User: The surface this antibody Fv covers on the periplasmic mercury ion-binding protein from Pseudomonadota includes a cysteine-bearing loop, the helix after it and neighbouring loops. What holds the two together?

Target: MRLTILLALALPPLLSFAGTPRTVMLDVRSMDCAVCPITIRKALERVPGVNEAKVDFDRKTATVTYDPERATPDALIQATTQVGYPSTLHP

Starting design: VH: EVQLVQSGAEVKKPGESLKISCKGSGYTSTDFFIGWVRQMPGKGLEWMGVIDLDDSETRYSPSFQGQVTISADKSISTAYLQWSSLKASDTAMYYCARFTLIRIEDGAIPLLEVWGKGTTVTVSS VL: QSVLTQPPSASGTPGQRVTISCSGSSSIFGRGNVYWYQQLPGTAPKLFIYRKNNRPSGVPDRFSGSKSGTSASLAISGLRSEDEADYYCAAVDGSDQAAVFGTGTKVTVL

This is the structural model for those sequences.
Amino acid sequence: MRLTILLALALPPLLSFAGTPRTVMLDVRSMDCAVCPITIRKALERVPGVNEAKVDFDRKTATVTYDPERATPDALIQATTQVGYPSTLHP
Amino acid sequence: EVQLVQSGAEVKKPGESLKISCKGSGYTSTDFFIGWVRQMPGKGLEWMGVIDLDDSETRYSPSFQGQVTISADKSISTAYLQWSSLKASDTAMYYCARFTLIRIEDGAIPLLEVWGKGTTVTVSS
Amino acid sequence: QSVLTQPPSASGTPGQRVTISCSGSSSIFGRGNVYWYQQLPGTAPKLFIYRKNNRPSGVPDRFSGSKSGTSASLAISGLRSEDEADYYCAAVDGSDQAAVFGTGTKVTVL
């Protein structure tokens, strides 16, 4: 009985979230300045659960890979909006 | 009132090092970008690069990558432009400029609105 | 490297309308907005137009901008002697996310 309890507590953080990351694209149409991509990327990277954010100035998009158990598309949209860059989920 | 105060004019010889400064007035903003612009005598404006004073992340124009160093000291709201070995072709006016957020109906946009008065750098034998 | 091309000079008499063109590649104008700066002799540049036709506070409404295709334009109506300056367009080159200034236009008031 004693050894079984210790093993159950050792792995939950590592295994609970090795699932498939999701990728979404946001439209960020107000992106028209040299520092805009930096601000947008950093805002997205600060969201807990975001693995990677790639900003494409030419397309006016941000592509975000994230853990869906820790982040949502609405949280990503709010992150860019709060720093001055309203975004929408790309169809 | 926001101002950028640039260090004084410099007269140097080829091969010497130089570090010029751009100090922001008393605001403590975490989203504080300083850009550097070169203007050679009788020529137009050239974008050199930008630094985020919050974490010193820099982006260089391709023409200036490896030619200058842009750095910052967040604690004194100051950005720097630095050469390890000056050339006669570095003779120019150097402006710093700050992005300002302008509120609009659907958010905010950063504009390059606040400029320093410039630092003249002369490099001659 | 991308270049924003402007005529080297433009001139007019007081009260006339002067326009300044700015042309570049479709990779710049198809994807970004255009900014305009005035530089009076011996001074730092000043932002006059952003996002093709918006003016910061304090810029007279006789300054206007437009953008179409691979071209943008600054118009100065009711030309005044204080408008004698260099004017630069600017945009972002999307390929390397760097700002680009135009070649500059000297406006002379005759």
């Amino acid at each position: 009985m004693r050894l079984t309890i210790l093993l159950a507590l050792a792995l939950p953080p590592l295994l609970s979230f090795a699932g498939t990351p999701r990728t979404v694209m946001l439209d960020v149409r107000s992106m028209d300045c040299a520092v805009c991509p930096i601000t947008i990327r950093k805002a997205l990277e600060r969201v807990p659960g975001v693995n990677e954010a790639k900003v494409d100035f030419d397309r006016k998009t941000a592509t975000v890979t994230y853990d869906p158990e820790r982040a949502t598309p609405d949280a990503l949209i709010q992150a860019t909006t709060q720093v001055g860059y309203p975004s929408t989920l790309h169809p | 009132e926001v101002q950028l105060v640039q260090s004084g004019a410099e007269v140097k010889k080829p091969g010497e090092s130089l570090k010029i400064s751009c100090k922001g007035s008393g605001y403590t903003s975490t989203d504080f970008f300083i850009g550097w612009v070169r203007q050679m005598p009788g020529k137009g404006l050239e974008w050199m690069g930008v630094i985020d004073l919050d974490d010193s992340e820099t982006r260089y124009s391709p023409s200036f990558q490896g030619q200058v160093t842009i750095s910052a000291d967040k604690s004194i709201s100051t950005a720097y432009l630095q050469w390890s070995s000056l050339k006669a072709s570095d003779t120019a006016m150097y402006y710093c400029a700050r992005f300002t957020l302008i509120r609009i109906e659907d958010g905010a946009i950063p504009l390059l609105e606040v400029w320093g008065k410039g630092t003249t750098v002369t490099v001659s034998s | 490297q991308s270049v924003l091309t402007q005529p080297p000079s433009a001139s007019g008499t007081p009260g006339q309308r002067v326009t300044i063109s700015c042309s570049g590649s479709s990779s710049i104008f198809g994807r970004g907005n255009v900014y305009w700066y005035q530089q009076l002799p011996g001074t730092a540049p000043k932002l006059f137009i952003y996002r093709k036709n918006n003016r910061p506070s304090g810029v007279p409404d006789r300054f206007s901008g437009s953008k179409s295709g691979t071209s943008a334009s600054l118009a100065i109506s009711g030309l005044r002697s204080e408008d004698e300056a260099d004017y630069y367009c600017a945009a972002v080159d999307g390929s390397d996310q760097a700002a680009v200034f135009g070649t500059g236009t000297k406006v002379t008031v005759l």

Reply: The structures here are computed rather than measured, so every effect on binding is a prediction too. Numbering runs sequentially along each chain, without an antibody scheme.

Heavy-chain Phe33, Val50, Phe99 and Pro110 surround target Val35, while heavy-chain Asp52, Asp55 and Glu57 form salt bridges with target Lys42. Light-chain Asn33, Tyr35 and Arg51 gather around target Asp32, and light-chain Val92 rests against target Cys33, Ala34 and Phe57.

User: Light-chain Asn33 touches and hydrogen-bonds to target Asp32. What does Asn33Ser do?

Reply: The variant scores about level with the start, so asparagine stays. Serine keeps both interactions, suggesting that a smaller hydrogen-bond donor can do the same job.

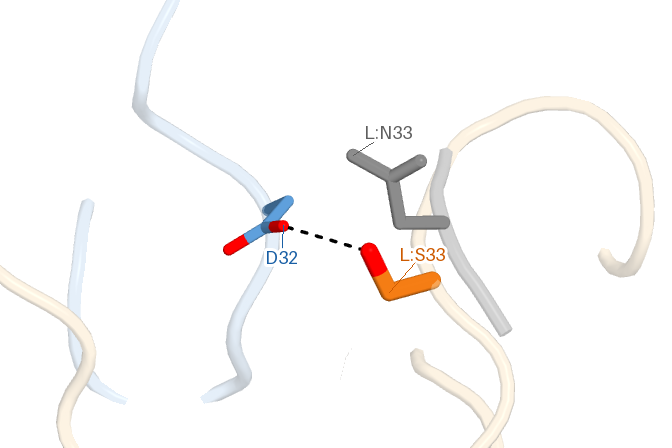
Light-chain Asn33Ser beside target Asp32, with the old side chain gray, the new one orange and the target blue. Throughout, dashed lines are the polar contacts of just the one model drawn; the description keeps to bonds found in a majority of the models.

User: What about heavy-chain Gly107Thr, where glycine only grazes target Gly84?

Reply: It is predicted to stabilize the complex and becomes the best design so far. Threonine lightly brushes target Ser30, Gly84 and Pro86, and heavy-chain Ala108 settles against target Gly84. Elsewhere, light-chain Gln97 gains a hydrogen bond to the target backbone, while light-chain Arg31 loses its salt bridge and heavy-chain Pro110 leaves target Tyr85. Replacing flexible glycine may steady this CDR-H3 loop.

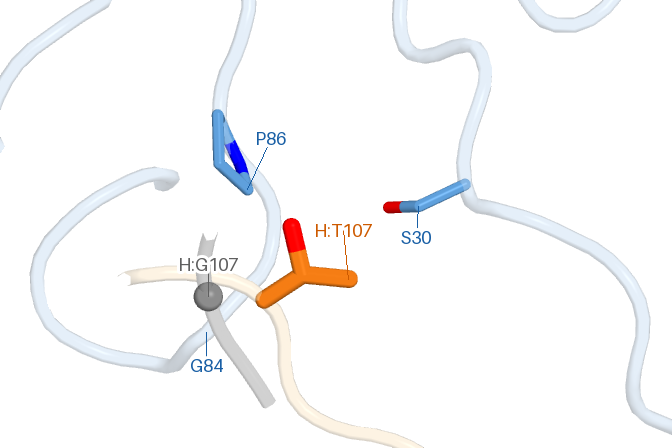
Heavy-chain Gly107Thr with target Ser30, Gly84 and Pro86.

User: Heavy-chain Ala108 lies against target Gly84, their backbones hydrogen-bonded. What if Ala108Val is paired with light-chain Asn33Val, at the target Asp32 contact?

Reply: This variant scores far below the best design so far and is dropped. No reliable bound arrangement emerges, so there are no contacts to interpret. Valine might crowd the close backbone approach or deprive Asp32 of a donor, but neither change is isolated.

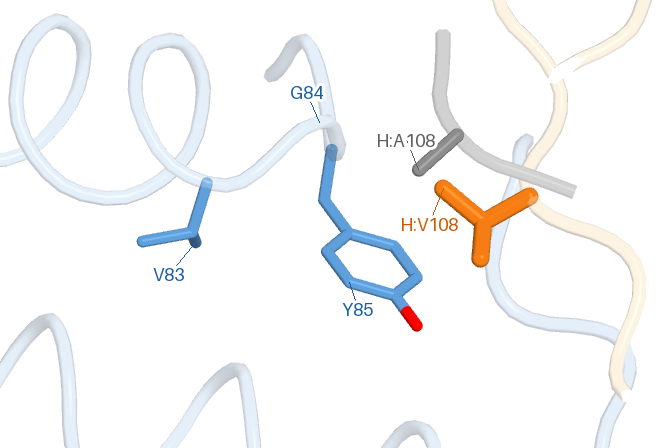
Heavy-chain Ala108Val with target Val83, Gly84 and Tyr85.

User: Heavy-chain Ile109 has no consistent contact with the target. How does Ile109Thr fare?

Reply: It is predicted to destabilize the complex, so isoleucine stays. Threonine finds no lasting partner either. Heavy-chain Ala108 gains contact with target Tyr85, but light-chain Tyr35 loses its hydrogen bond to the target Asp32 backbone, and light-chain Arg51 fits less closely against that residue. The cost appears indirect.

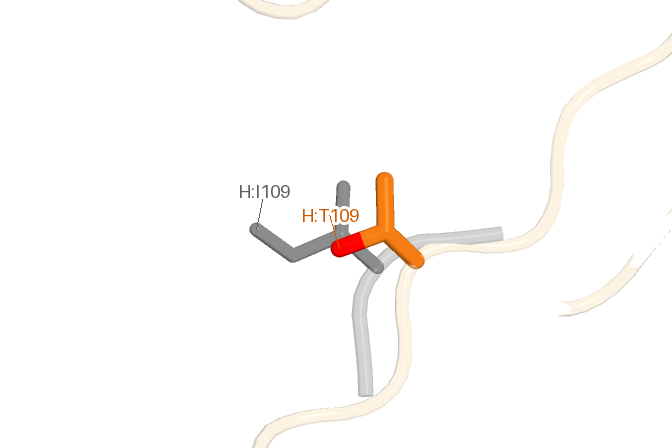
Heavy-chain Ile109Thr, with no target residue near enough to draw.

User: And heavy-chain Phe99Tyr with light-chain Gln97Thr? The phenylalanine touches target Val35; the glutamine touches target Pro37 and Phe57 and hydrogen-bonds to the Val55 backbone.

Reply: Predicted stability is essentially unchanged, and neither change is kept. Both new residues preserve the nonpolar contacts. The bond to Val55 disappears, as does the one from light-chain Tyr35, while light-chain Arg31 regains its salt bridge with target Asp58. These shifts may offset one another.

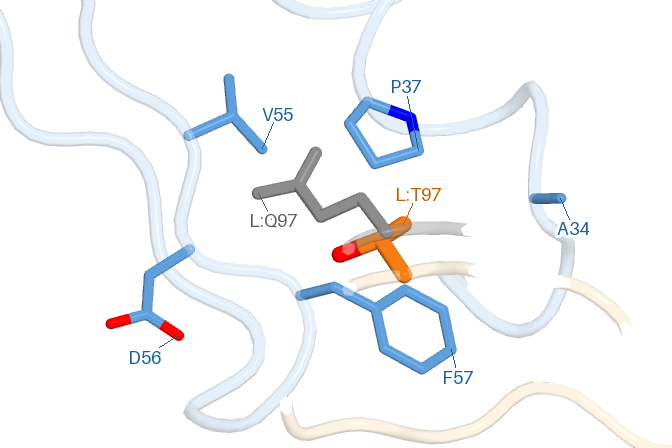
Light-chain Gln97Thr with target Ala34, Pro37, Val55 and Phe57.

User: Light-chain Gly94 just skims target Phe57 and Asp58. What happens with Gly94Asn?

Reply: It scores below the best design so far and is set aside. Asparagine presses against both residues and hydrogen-bonds to target Lys60. However, light-chain Arg31 loses its backbone bond to that lysine, and light-chain Gln97 lets go of target Pro37 and Val55. The added side chain seems to displace more than it supplies.

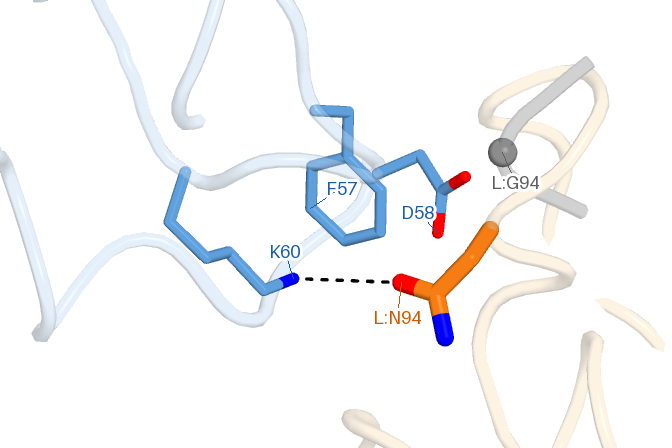
Light-chain Gly94Asn with target Phe57, Asp58 and Lys60.

User: How about light-chain Asn33Leu and Val92Ser, altering the bond to target Asp32 and the cover over target Cys33, Ala34 and Phe57?

Reply: Together they are predicted to destabilize the complex greatly, and both are discarded. Leucine touches Asp32 but cannot hydrogen-bond to it, and serine only brushes target Asp32 and Cys33. Heavy-chain Glu57 also loses its salt bridge to target Lys42. Losing both a polar partner and hydrophobic cover is a plausible cause, though their shares are unknown.

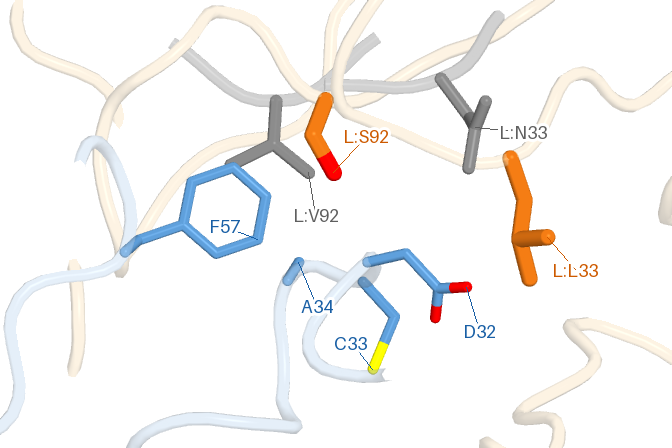
Light-chain Val92Ser and Asn33Leu with target Asp32, Cys33, Ala34 and Phe57.

User: Heavy-chain Phe99 meets target Val35, and light-chain Tyr35 bonds to the target Asp32 backbone. What do Phe99Trp and Tyr35Val do together?

Reply: The pair scores far below the best design so far and is not kept. Tryptophan contacts target Ala34 and Val35, the new valine has no lasting partner, and the binder shifts position. Target Lys42 trades heavy-chain Asp55 and Glu57 for heavy-chain Asp31 and Asp54. The larger ring, the missing tyrosine or both could upset the fit.

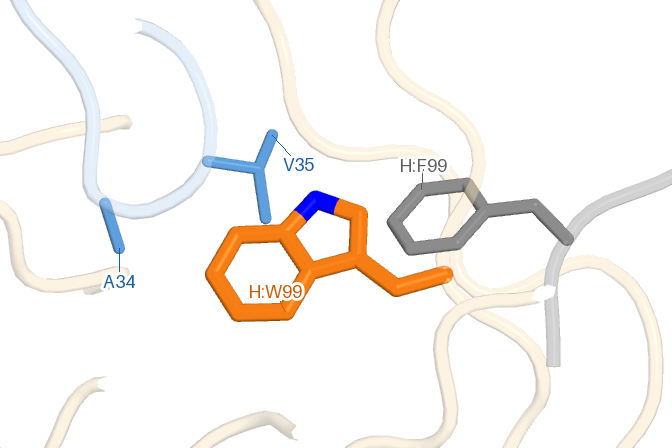
Heavy-chain Phe99Trp with target Ala34 and Val35, the old binder overlaid on the new pose.

User: With heavy-chain Thr107 present, light-chain Asn33 still bonds to target Asp32. How does Asn33Ser compare here?

Reply: It scores about the same and is not adopted. Serine again touches and hydrogen-bonds to Asp32, which probably explains the tie.

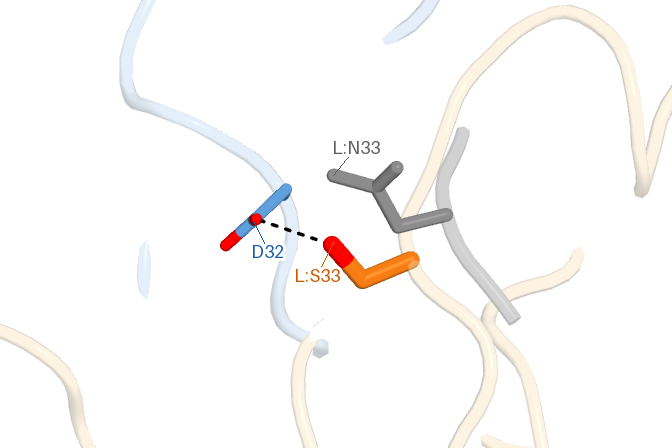
Light-chain Asn33Ser next to target Asp32.

User: What about heavy-chain Pro110Tyr with light-chain Gly32Asn? The proline now touches target Cys33 and Cys36, while the glycine grazes target Phe57 and Lys60.

Reply: This variant is predicted to stabilize the complex, and both changes carry forward. Tyrosine lies across target Cys33, Val35 and Thr39 and hydrogen-bonds to Thr39. Asparagine leans on Phe57 and bonds to Lys60, which loses its bond to light-chain Arg31. Heavy-chain Thr107 also closes onto target Ser30 and Pro86, and heavy-chain Ala108 onto target Tyr85. Both larger side chains seem to fill available space, but neither can be credited alone.

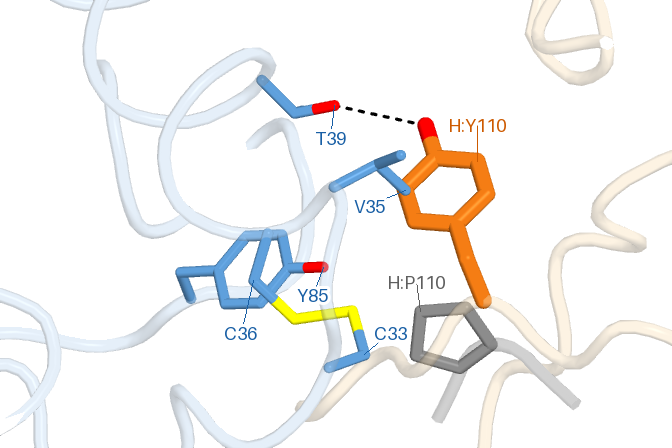
Heavy-chain Pro110Tyr with target Cys33, Val35, Cys36, Thr39 and Tyr85.

User: Light-chain Arg31 now touches target Arg59 and bonds to the Asp58 and Arg59 backbone, while light-chain Gln97 contacts target Pro37 and Val55. What follows from Arg31Ala plus Gln97Thr?

Reply: Predicted stability hardly moves, so the best design so far stands. Alanine loses touch with the target, threonine only skims target Ala34 and Pro37, and light-chain Asn33 loses its bond to target Asp32. The contacts do not explain why these losses cost so little.

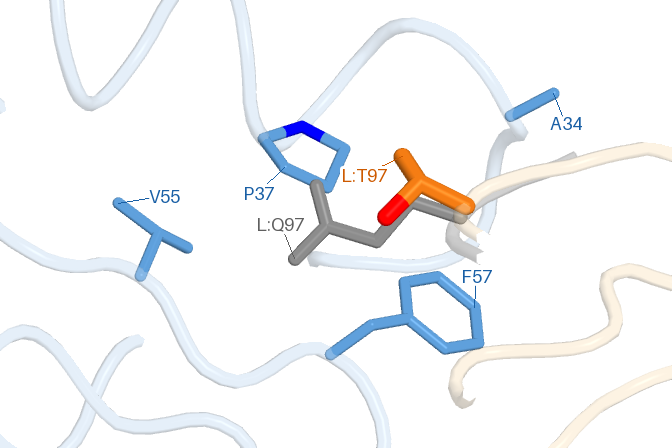
Light-chain Gln97Thr with target Ala34, Pro37, Val55 and Phe57.

User: And light-chain Tyr35Arg, where tyrosine hydrogen-bonds to the target Asp32 backbone?

Reply: It scores level with the best design so far, and tyrosine stays. Arginine keeps that bond and adds a salt bridge to Asp32, but light-chain Arg51 loses its own. One charge pair apparently just replaces another.

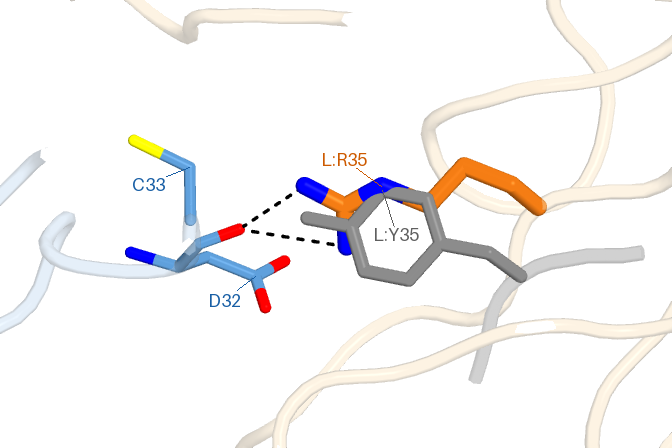
Light-chain Tyr35Arg with target Asp32 and Cys33.

User: Heavy-chain Ile109 now rests against target Cys33. What does Ile109Thr do here?

Reply: The variant scores above the best design so far and takes its place. Threonine hydrogen-bonds to target Asp32, a partner it lacks in the earlier variant. Heavy-chain Pro110Tyr and light-chain Gly32Asn are the only intervening changes, so one or both may position the loop to bring the hydroxyl within reach.

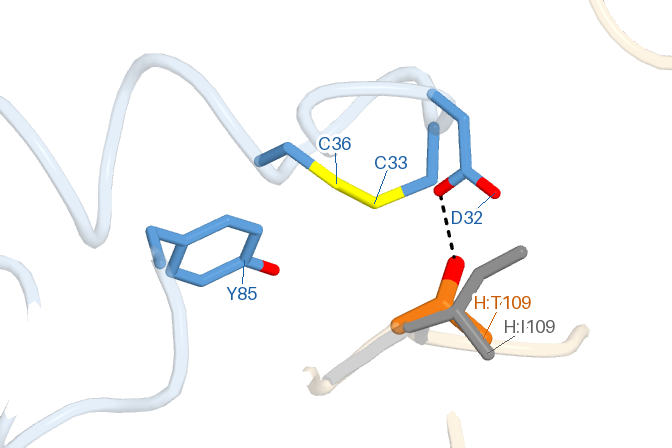
Heavy-chain Ile109Thr with target Asp32, Cys33, Cys36 and Tyr85.

User: Light-chain Asn33 now shares target Asp32 with that threonine. What is the effect of Asn33Ser?

Reply: The prediction is again neutral, and asparagine remains. Serine preserves the contact and the hydrogen bond, so either small polar residue seems adequate.

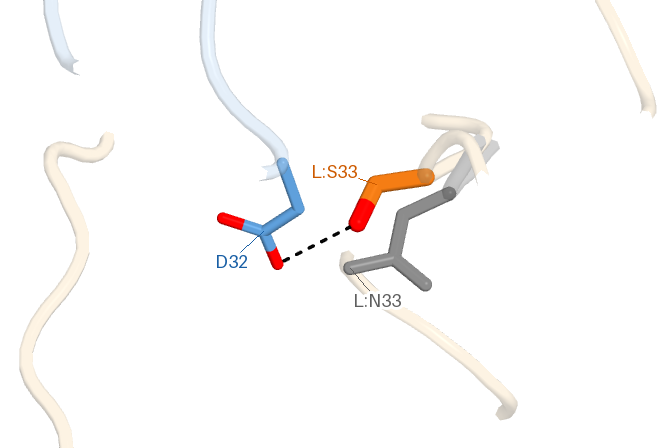
Light-chain Asn33Ser alongside target Asp32.

User: Light-chain Gln97 touches target Pro37 and bonds to the Val55 backbone. How does Gln97Val fare?

Reply: It scores about even and is not carried forward. Valine gives up the hydrogen bond but sits against target Ala34 and Pro37, perhaps a fair exchange.

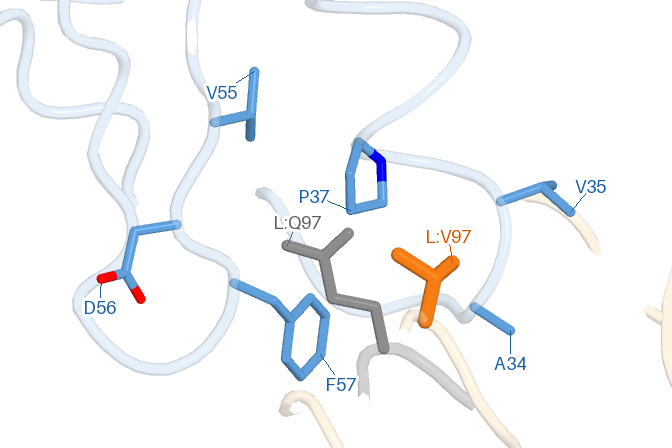
Light-chain Gln97Val with target Ala34, Pro37, Val55 and Phe57.

User: Which design is best overall?

Reply: The one carrying heavy-chain Gly107Thr, Ile109Thr and Pro110Tyr with light-chain Gly32Asn. It scores far above the start, and its interface is predicted with confidence.

Final design: VH: EVQLVQSGAEVKKPGESLKISCKGSGYTSTDFFIGWVRQMPGKGLEWMGVIDLDDSETRYSPSFQGQVTISADKSISTAYLQWSSLKASDTAMYYCARFTLIRIEDTATYLLEVWGKGTTVTVSS VL: QSVLTQPPSASGTPGQRVTISCSGSSSIFGRNNVYWYQQLPGTAPKLFIYRKNNRPSGVPDRFSGSKSGTSASLAISGLRSEDEADYYCAAVDGSDQAAVFGTGTKVTVL

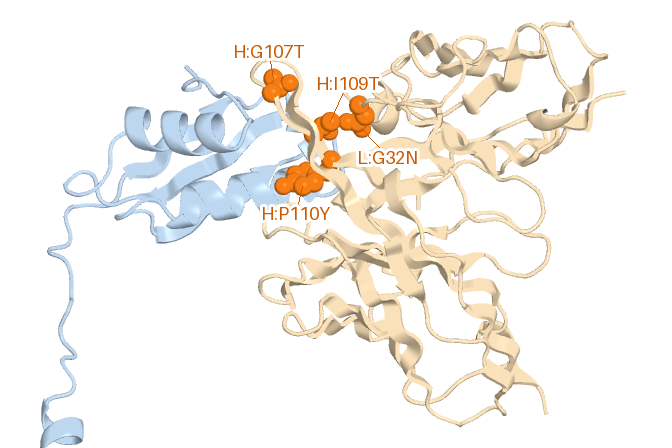
The whole final complex, with the target pale blue, the binder pale orange and side chains that differ from the start as orange spheres.

User: What does this target want from a binder?

Reply: The predictions favor a hydrophobic centre with polar partners around it. Heavy-chain Phe33, Val50 and Phe99 enclose target Val35, and light-chain Val92 covers target Cys33, Ala34 and Phe57. Acidic heavy-chain residues 52, 55 and 57 face target Lys42, though no variant tests them directly. Target Asp32 is met by small hydrogen-bond donors at light-chain 33 and heavy-chain 109, the latter helping only when it can reach, and by a positive charge from light-chain Arg51.

In heavy-chain CDR-H3, the favored design has threonine at 107, a small alanine at 108 against target Gly84, and tyrosine at 110 reaching target Thr39, accompanied by light-chain Asn32 reaching target Lys60. Light-chain 31 and 97 appear tolerant.

The predictions argue against asparagine at light-chain 94 and against the paired changes that fare worst: a hydrophobic light-chain 33 with either a bulkier heavy-chain 108 or a polar light-chain 92, and tryptophan at heavy-chain 99 with valine at light-chain 35. New contacts seem to help only when they add more than their neighbours give up.